Q: How does a small protein grip a site that mixes the exposed backbone of a strand, which needs hydrogen-bond partners, with greasy side chains on a nearby helix and loops? The target is a bacterial fluoroacetyl-CoA-specific thioesterase-like domain-containing protein.

Target sequence: MKTESLMPGLTRTQTYETGERMRATQLQSDVFSTPAMIGLMEGTCVRLTEPFLDENEQTVGIHVDVYHTAATKIGQSVTITAELLEVKGNKIRYAVTAKNDSGTQIGHGTHWRAVINTKKFSKE

Starting minibinder, 67 residues: SNYDYEVRIVIFSIELRPGYEFEVTVYAYDENGNEVDRRRSRLRKGREVTFRIRSKRPVRYRMRFRT

A: Every structure and binding outcome here is computed, not measured. The binder lays its first strand alongside the target's, with R8, V10, F12 and I14 making backbone hydrogen bonds along target I62 to H68. Its fifth strand lies against the target helix bearing P35, I38 and E42. Each trial alters the template, meaning the best design so far.

Q: Does F22Y hurt or help binding?

A: Neither, by prediction, so the template stays. Either ring on the binder's second strand rests against target L27, which may be why the hydroxyl matters little. Binder V7 and M63 gain contact with target I62 and P35 respectively, while binder F65 loses a backbone hydrogen bond to target Q26.

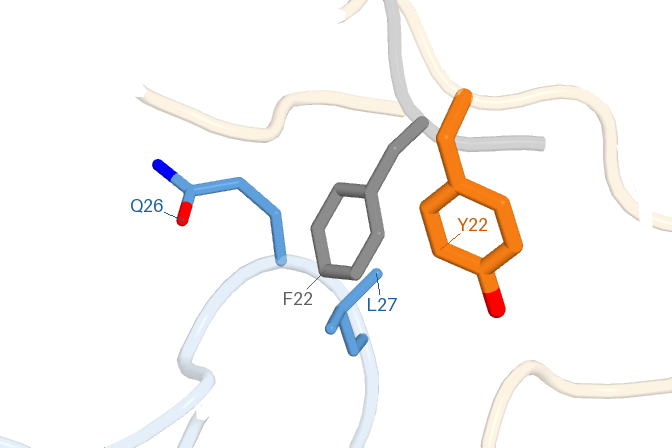
F22Y near target Q26 and L27, with the old side chain gray, the new one orange and target residues blue. Only one of the repeated predictions is pictured each time, with dashes for its possible hydrogen bonds; the text follows the consensus of the predictions, so the two can differ.

Q: Is E15R worth pursuing?

A: No, it is predicted to bind worse. The binder's loop glutamate touches target H68 and A71 and hydrogen-bonds to the latter's backbone. Arginine is longer and oppositely charged, so it may fit poorly, but the variant has no reliable pose to confirm that.

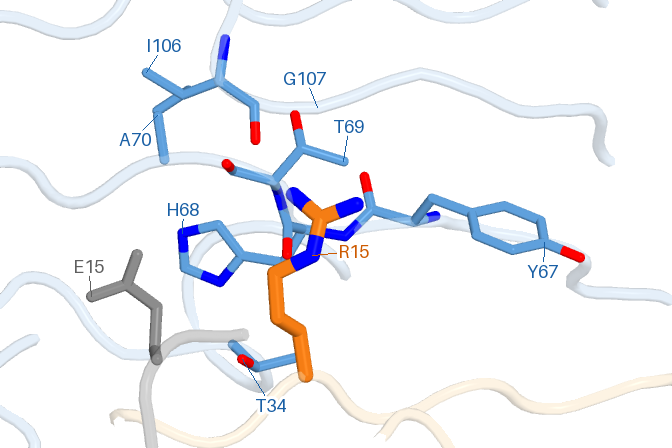
E15R laid onto the template's pose, near target T34, H68 and A70.

Q: Which word fits binding with S13Y, stronger or weaker?

A: Weaker, as modelled. This first-strand serine hydrogen-bonds to target T34. The tyrosine's placement is uncertain; plausibly its ring is too bulky to put a hydroxyl in the same spot.

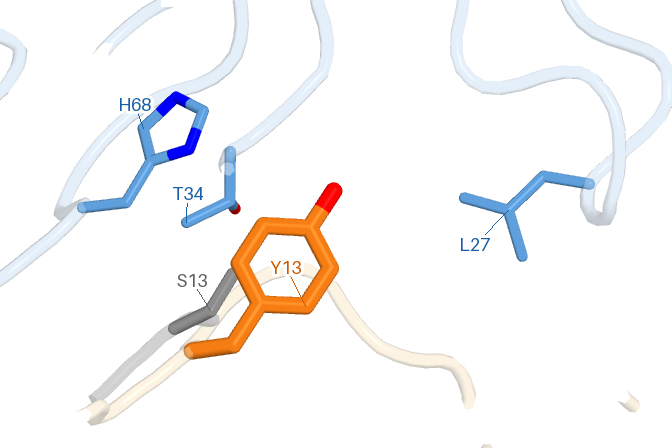
S13Y beside target L27, T34 and H68.

Q: What would you expect L16R to do to binding?

A: The prediction is that it weakens it. The binder's loop leucine meets target L27, a hydrophobic pairing that a charged group would probably spoil. Arginine's own contacts are unresolved.

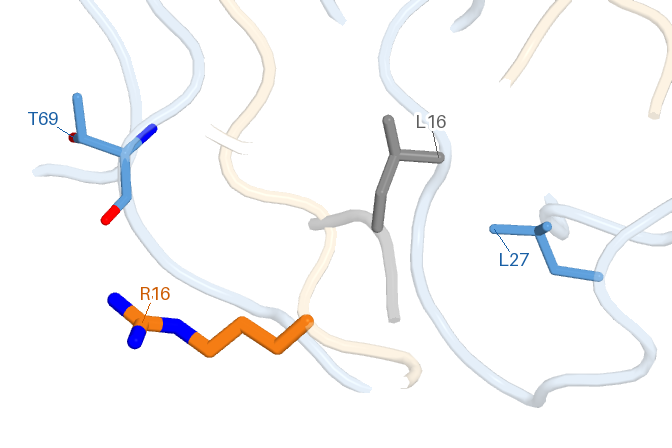
L16R laid onto the template's pose, near target L27 and T69.

Q: Characterise the outcome of L16K with E48D.

A: Impaired predicted binding, with no dependable pose. Lysine puts charge where leucine meets target L27, and aspartate shortens a binder loop side chain that hydrogen-bonds to target Y67. Either replacement could be responsible.

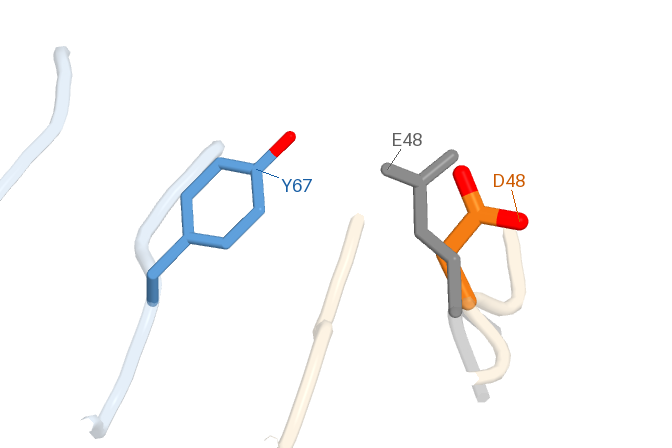
E48D beside target Y67.

Q: Is binding worse or better with S13D?

A: Worse, by computation. Aspartate adds charge and cannot donate a hydrogen bond as serine can to target T34. Its contacts are uncertain, but together with S13Y this suggests a preference for something small and neutral.

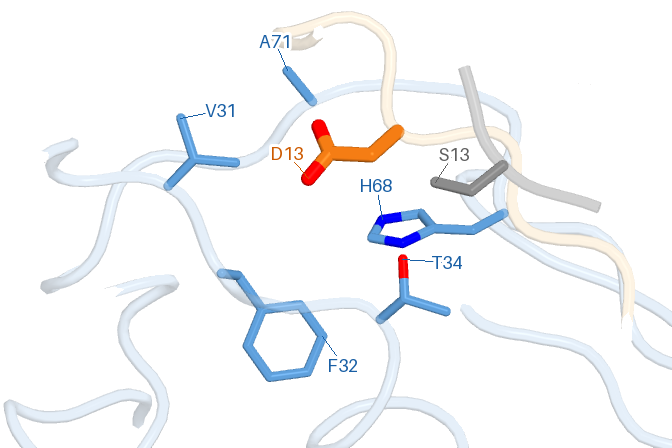
S13D laid onto the template's pose, near target F32, T34 and H68.

Q: Does I11F hurt or help?

A: It hurts predicted binding. The first-strand isoleucine leans on I38 in the target helix. A rigid ring might crowd that space, though the variant cannot be placed with confidence.

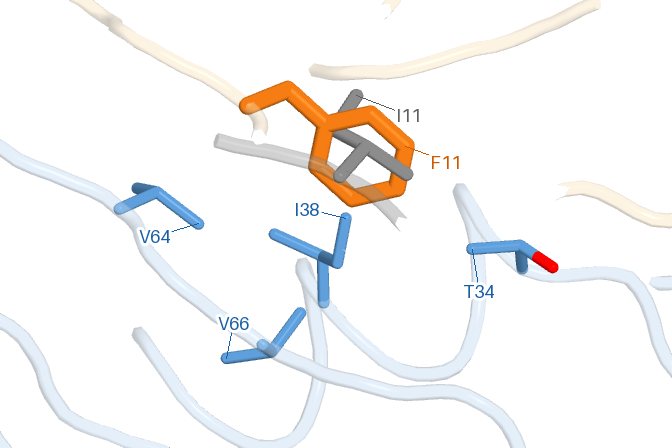
I11F among target T34, I38, V64 and V66.

Q: Is V10G worth pursuing?

A: No, it is expected to bind worse. Binder V10 pairs its backbone with target V64 and V66 and touches target D65. No trustworthy pose emerges for glycine, whose flexibility may loosen a strand that branched valine helps keep extended.

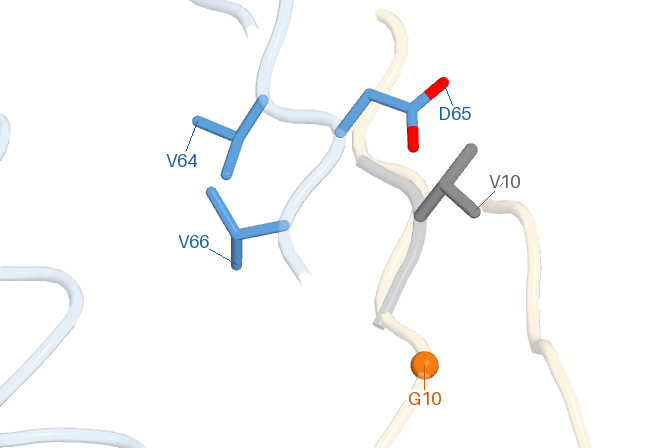
V10G laid onto the template's pose, beside target V64, D65 and V66.

Q: With F22Y and E31Y together, is binding stronger or weaker?

A: Stronger in the prediction, and both enter the template. Binder loop position 31 trades contact with target F121 for target V60, while position 22 stays on target L27. Among other shifts, binder E15 moves its hydrogen bond from target A71 to T34, and binder R60 loses its bond to target Q58. Since F22Y alone changes little, E31Y is the likelier contributor, perhaps because a ring suits valine better than a carboxylate does.

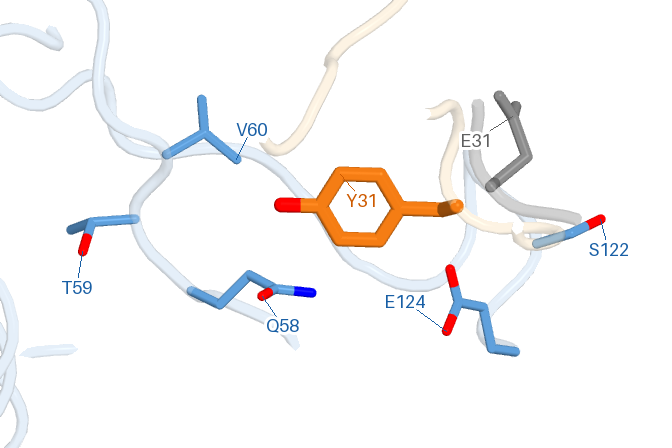
E31Y near target Q58, T59 and V60, with the old binder laid onto the new pose.

Q: What would you expect from F12D, if anything?

A: Much weaker predicted binding. Aspartate still touches target Y67 and keeps the backbone bond to target H68, but the pairing with target V66 goes. Binder E48 also loses its hold on target Y67. The phenyl ring apparently supports this whole end of the binder's first strand.

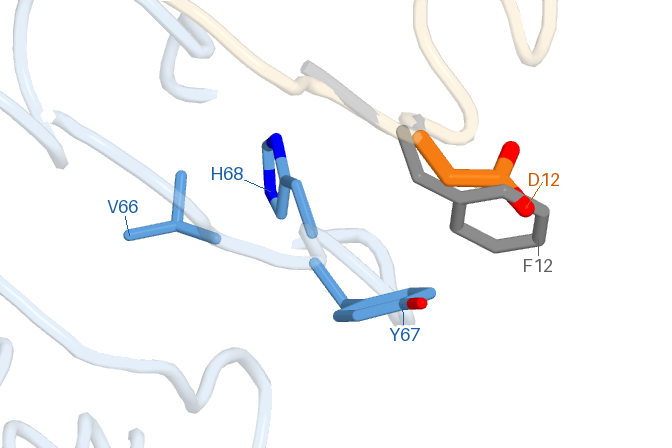
F12D beside target V66, Y67 and H68.

Q: Characterise the outcome of M63I.

A: Essentially unchanged predicted binding, so methionine stays. Both fifth-strand side chains cover target P35 and I38, suggesting that either hydrophobic shape serves. Binder I11 and Y61 pick up contacts, while binder R66 leaves target Q26.

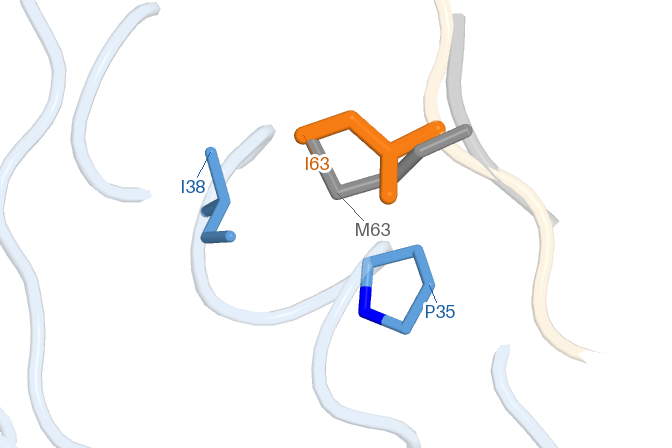
M63I against target P35 and I38.

Q: Is binding worse or better with F12M?

A: Worse, as modelled. Methionine keeps the backbone bonds to target V66 and H68 and still touches target Y67, so the contacts do not explain the drop. A flat ring may simply sit better against that tyrosine than a flexible chain.

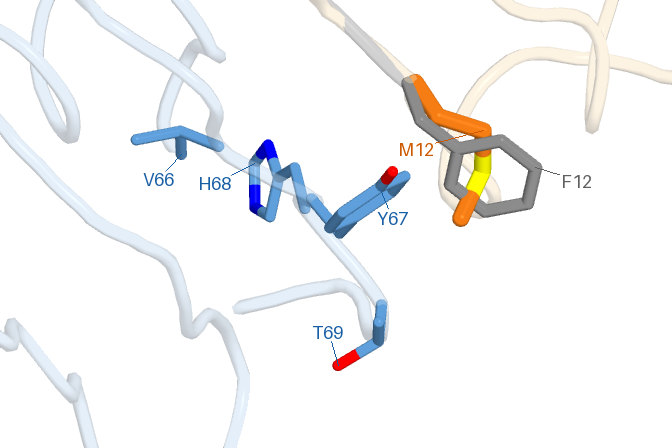
F12M beside target V66, Y67, H68 and T69.

Q: Does E15I hurt or help?

A: It helps predicted binding and joins the template. The binder loop gives up glutamate's hydrogen bond to target T34, but isoleucine keeps contact with target H68 and adds target L27, S33 and A71. Covering this partly nonpolar patch, with no charge to strip of water, probably outweighs the lost bond.

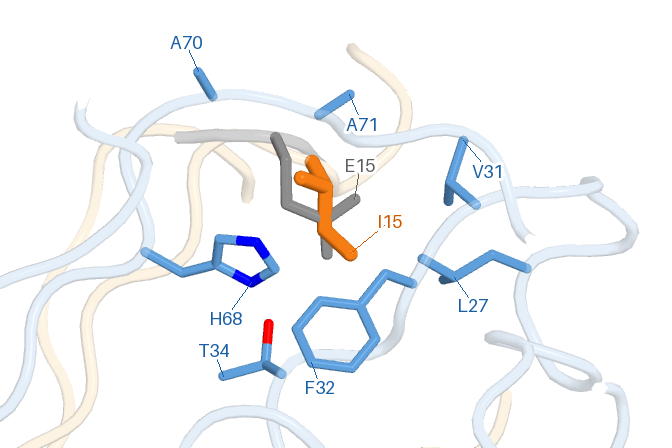
E15I among target L27, T34, H68 and A71.

Q: Is I9D worth pursuing?

A: No, it is predicted to bind far worse. Binder I9 rests on target V64, within the paired strands. Aspartate favors strands poorly and would bring charge to a hydrophobic contact. Both are plausible causes, though its pose is unresolved.

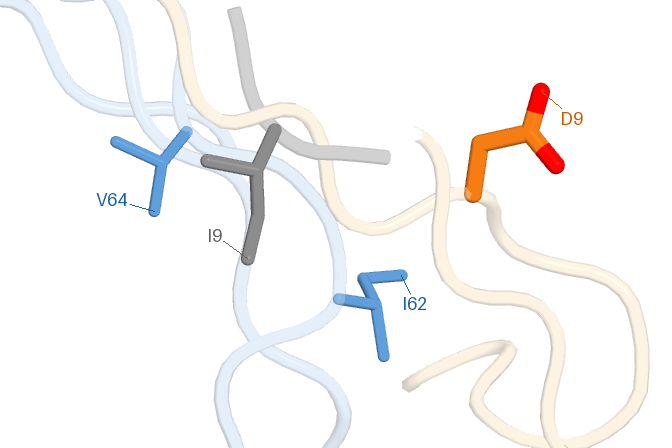
I9D laid onto the template's pose, near target I62 and V64.

Q: Stronger or weaker for I15D with F65H?

A: Far weaker, by computation. Aspartate retains only target A71 from isoleucine's patch. On the binder's fifth strand, histidine keeps target P35, loses target T34 and hydrogen-bonds to the backbone of target R23. Both replacements make hydrophobic contacts more polar, and this trial cannot separate their effects.

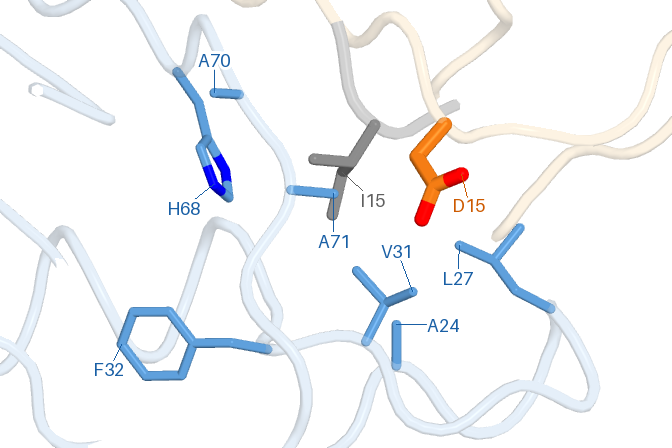
I15D among target L27, H68 and A71.

Q: What would you expect F65Y to do?

A: Weaken binding greatly, according to the prediction. The ring stays on target P35, but both it and binder S13 stop resting against target T34. There may be no room for the hydroxyl, although such modest changes hardly explain so large a drop.

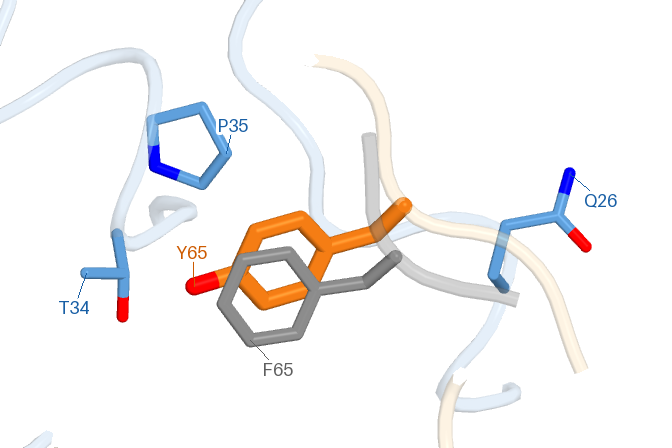
F65Y beside target Q26, T34 and P35.

Q: Characterise the outcome of V10P with F12Y.

A: Severely impaired predicted binding, without a credible pose. In the template, these binder positions pair with the backbone of target V64, V66 and H68. Tyrosine can still make such bonds, whereas proline lacks the amide hydrogen and distorts strands. That makes proline the chemical suspect, though this trial alone cannot assign blame.

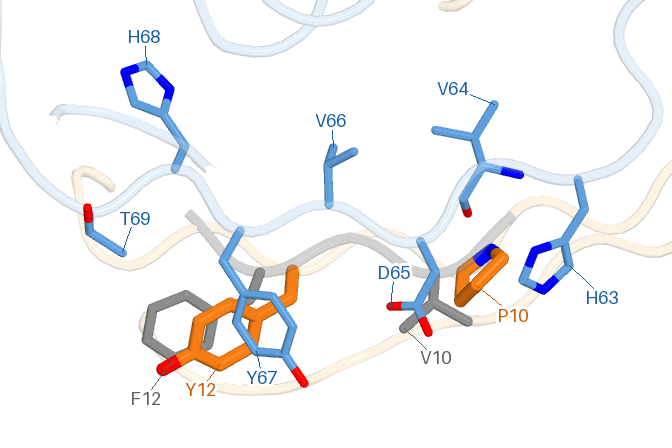
V10P and F12Y along target H63 to T69.

Q: Is binding worse or better with F12Y alone?

A: Better, as modelled, and the template takes it, which points to V10P as the cause of the previous loss. Tyrosine keeps phenylalanine's backbone bonds to target V66 and H68 and its contact with target Y67. That fits a preference for a ring, but no new contact explains the gain.

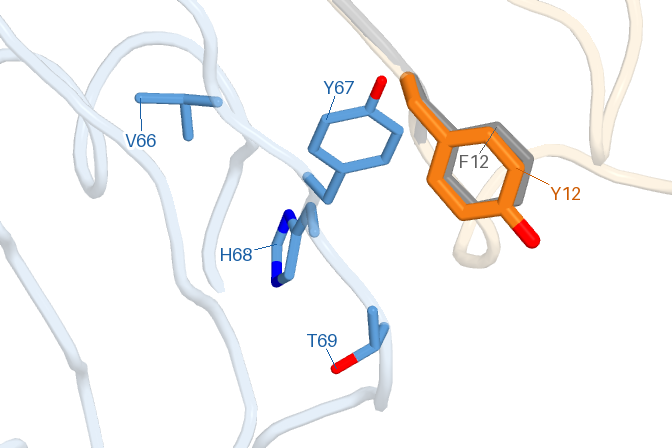
F12Y beside target V66, Y67, H68 and T69.

Q: Does Y20E hurt or help?

A: It helps predicted binding and is kept. The binder's loop tyrosine has no consistent target partner, whereas glutamate touches target L27, and the pose shifts. Binder R8 gains a salt bridge with target D65, binder Y22 reaches target P35 and binder Y31 reaches target I116, while binder V7, I14 and I15 give up some contact. The benefit may come from this resettling more than from the glutamate's own contact.

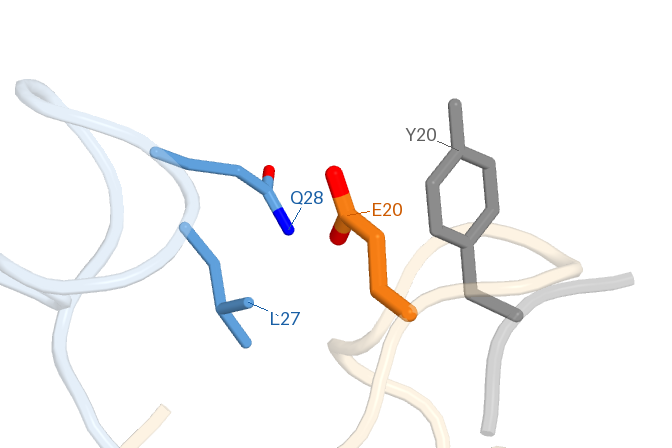
Y20E near target L27 and Q28.

Q: Which design is best overall?

A: The one carrying F12Y, E15I, Y20E, F22Y and E31Y. It is predicted to bind far better than the start, with a confidently modelled interface.

Its sequence: SNYDYEVRIVIYSIILRPGEEYEVTVYAYDYNGNEVDRRRSRLRKGREVTFRIRSKRPVRYRMRFRT

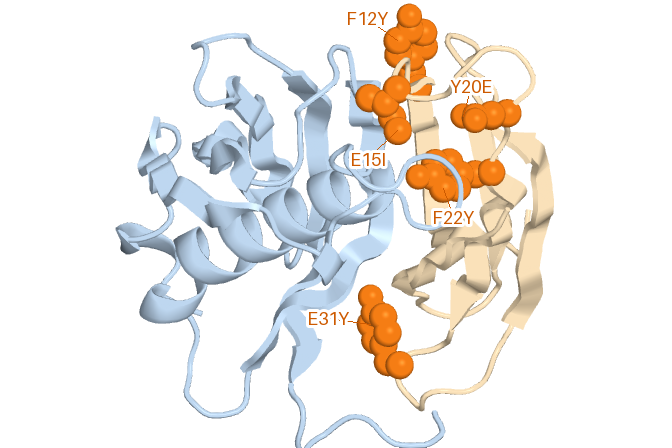
The final complex, with the target pale blue, the binder pale orange and side chains that differ from the start as orange spheres.

Q: What does this target want from a binder?

A: The predictions favor an unbroken strand pairing, through binder positions 8, 10, 12 and 14, with target I62 to H68. Along it they favor branched hydrophobic residues at 9, 10 and 11, serine at 13 for target T34, and an aromatic ring at 12, preferably tyrosine, for target Y67. Binder R8 adds a salt bridge to target D65.

Around that strand, they favor isoleucine at binder 15 against target H68 and A71, leucine at 16 against target L27, glutamate at 20, and probably tyrosine at 31 against target V60. Facing the target helix, they favor phenylalanine at binder 65 and accept methionine or isoleucine at 63. Binder Y61 makes broad contact and hydrogen-bonds to target E42, though no trial varies it.

They disfavor glycine or proline at binder 10, aspartate at 9, 12 or 13, arginine at 15 or 16, bulky rings at 11 or 13, and even an added hydroxyl at 65.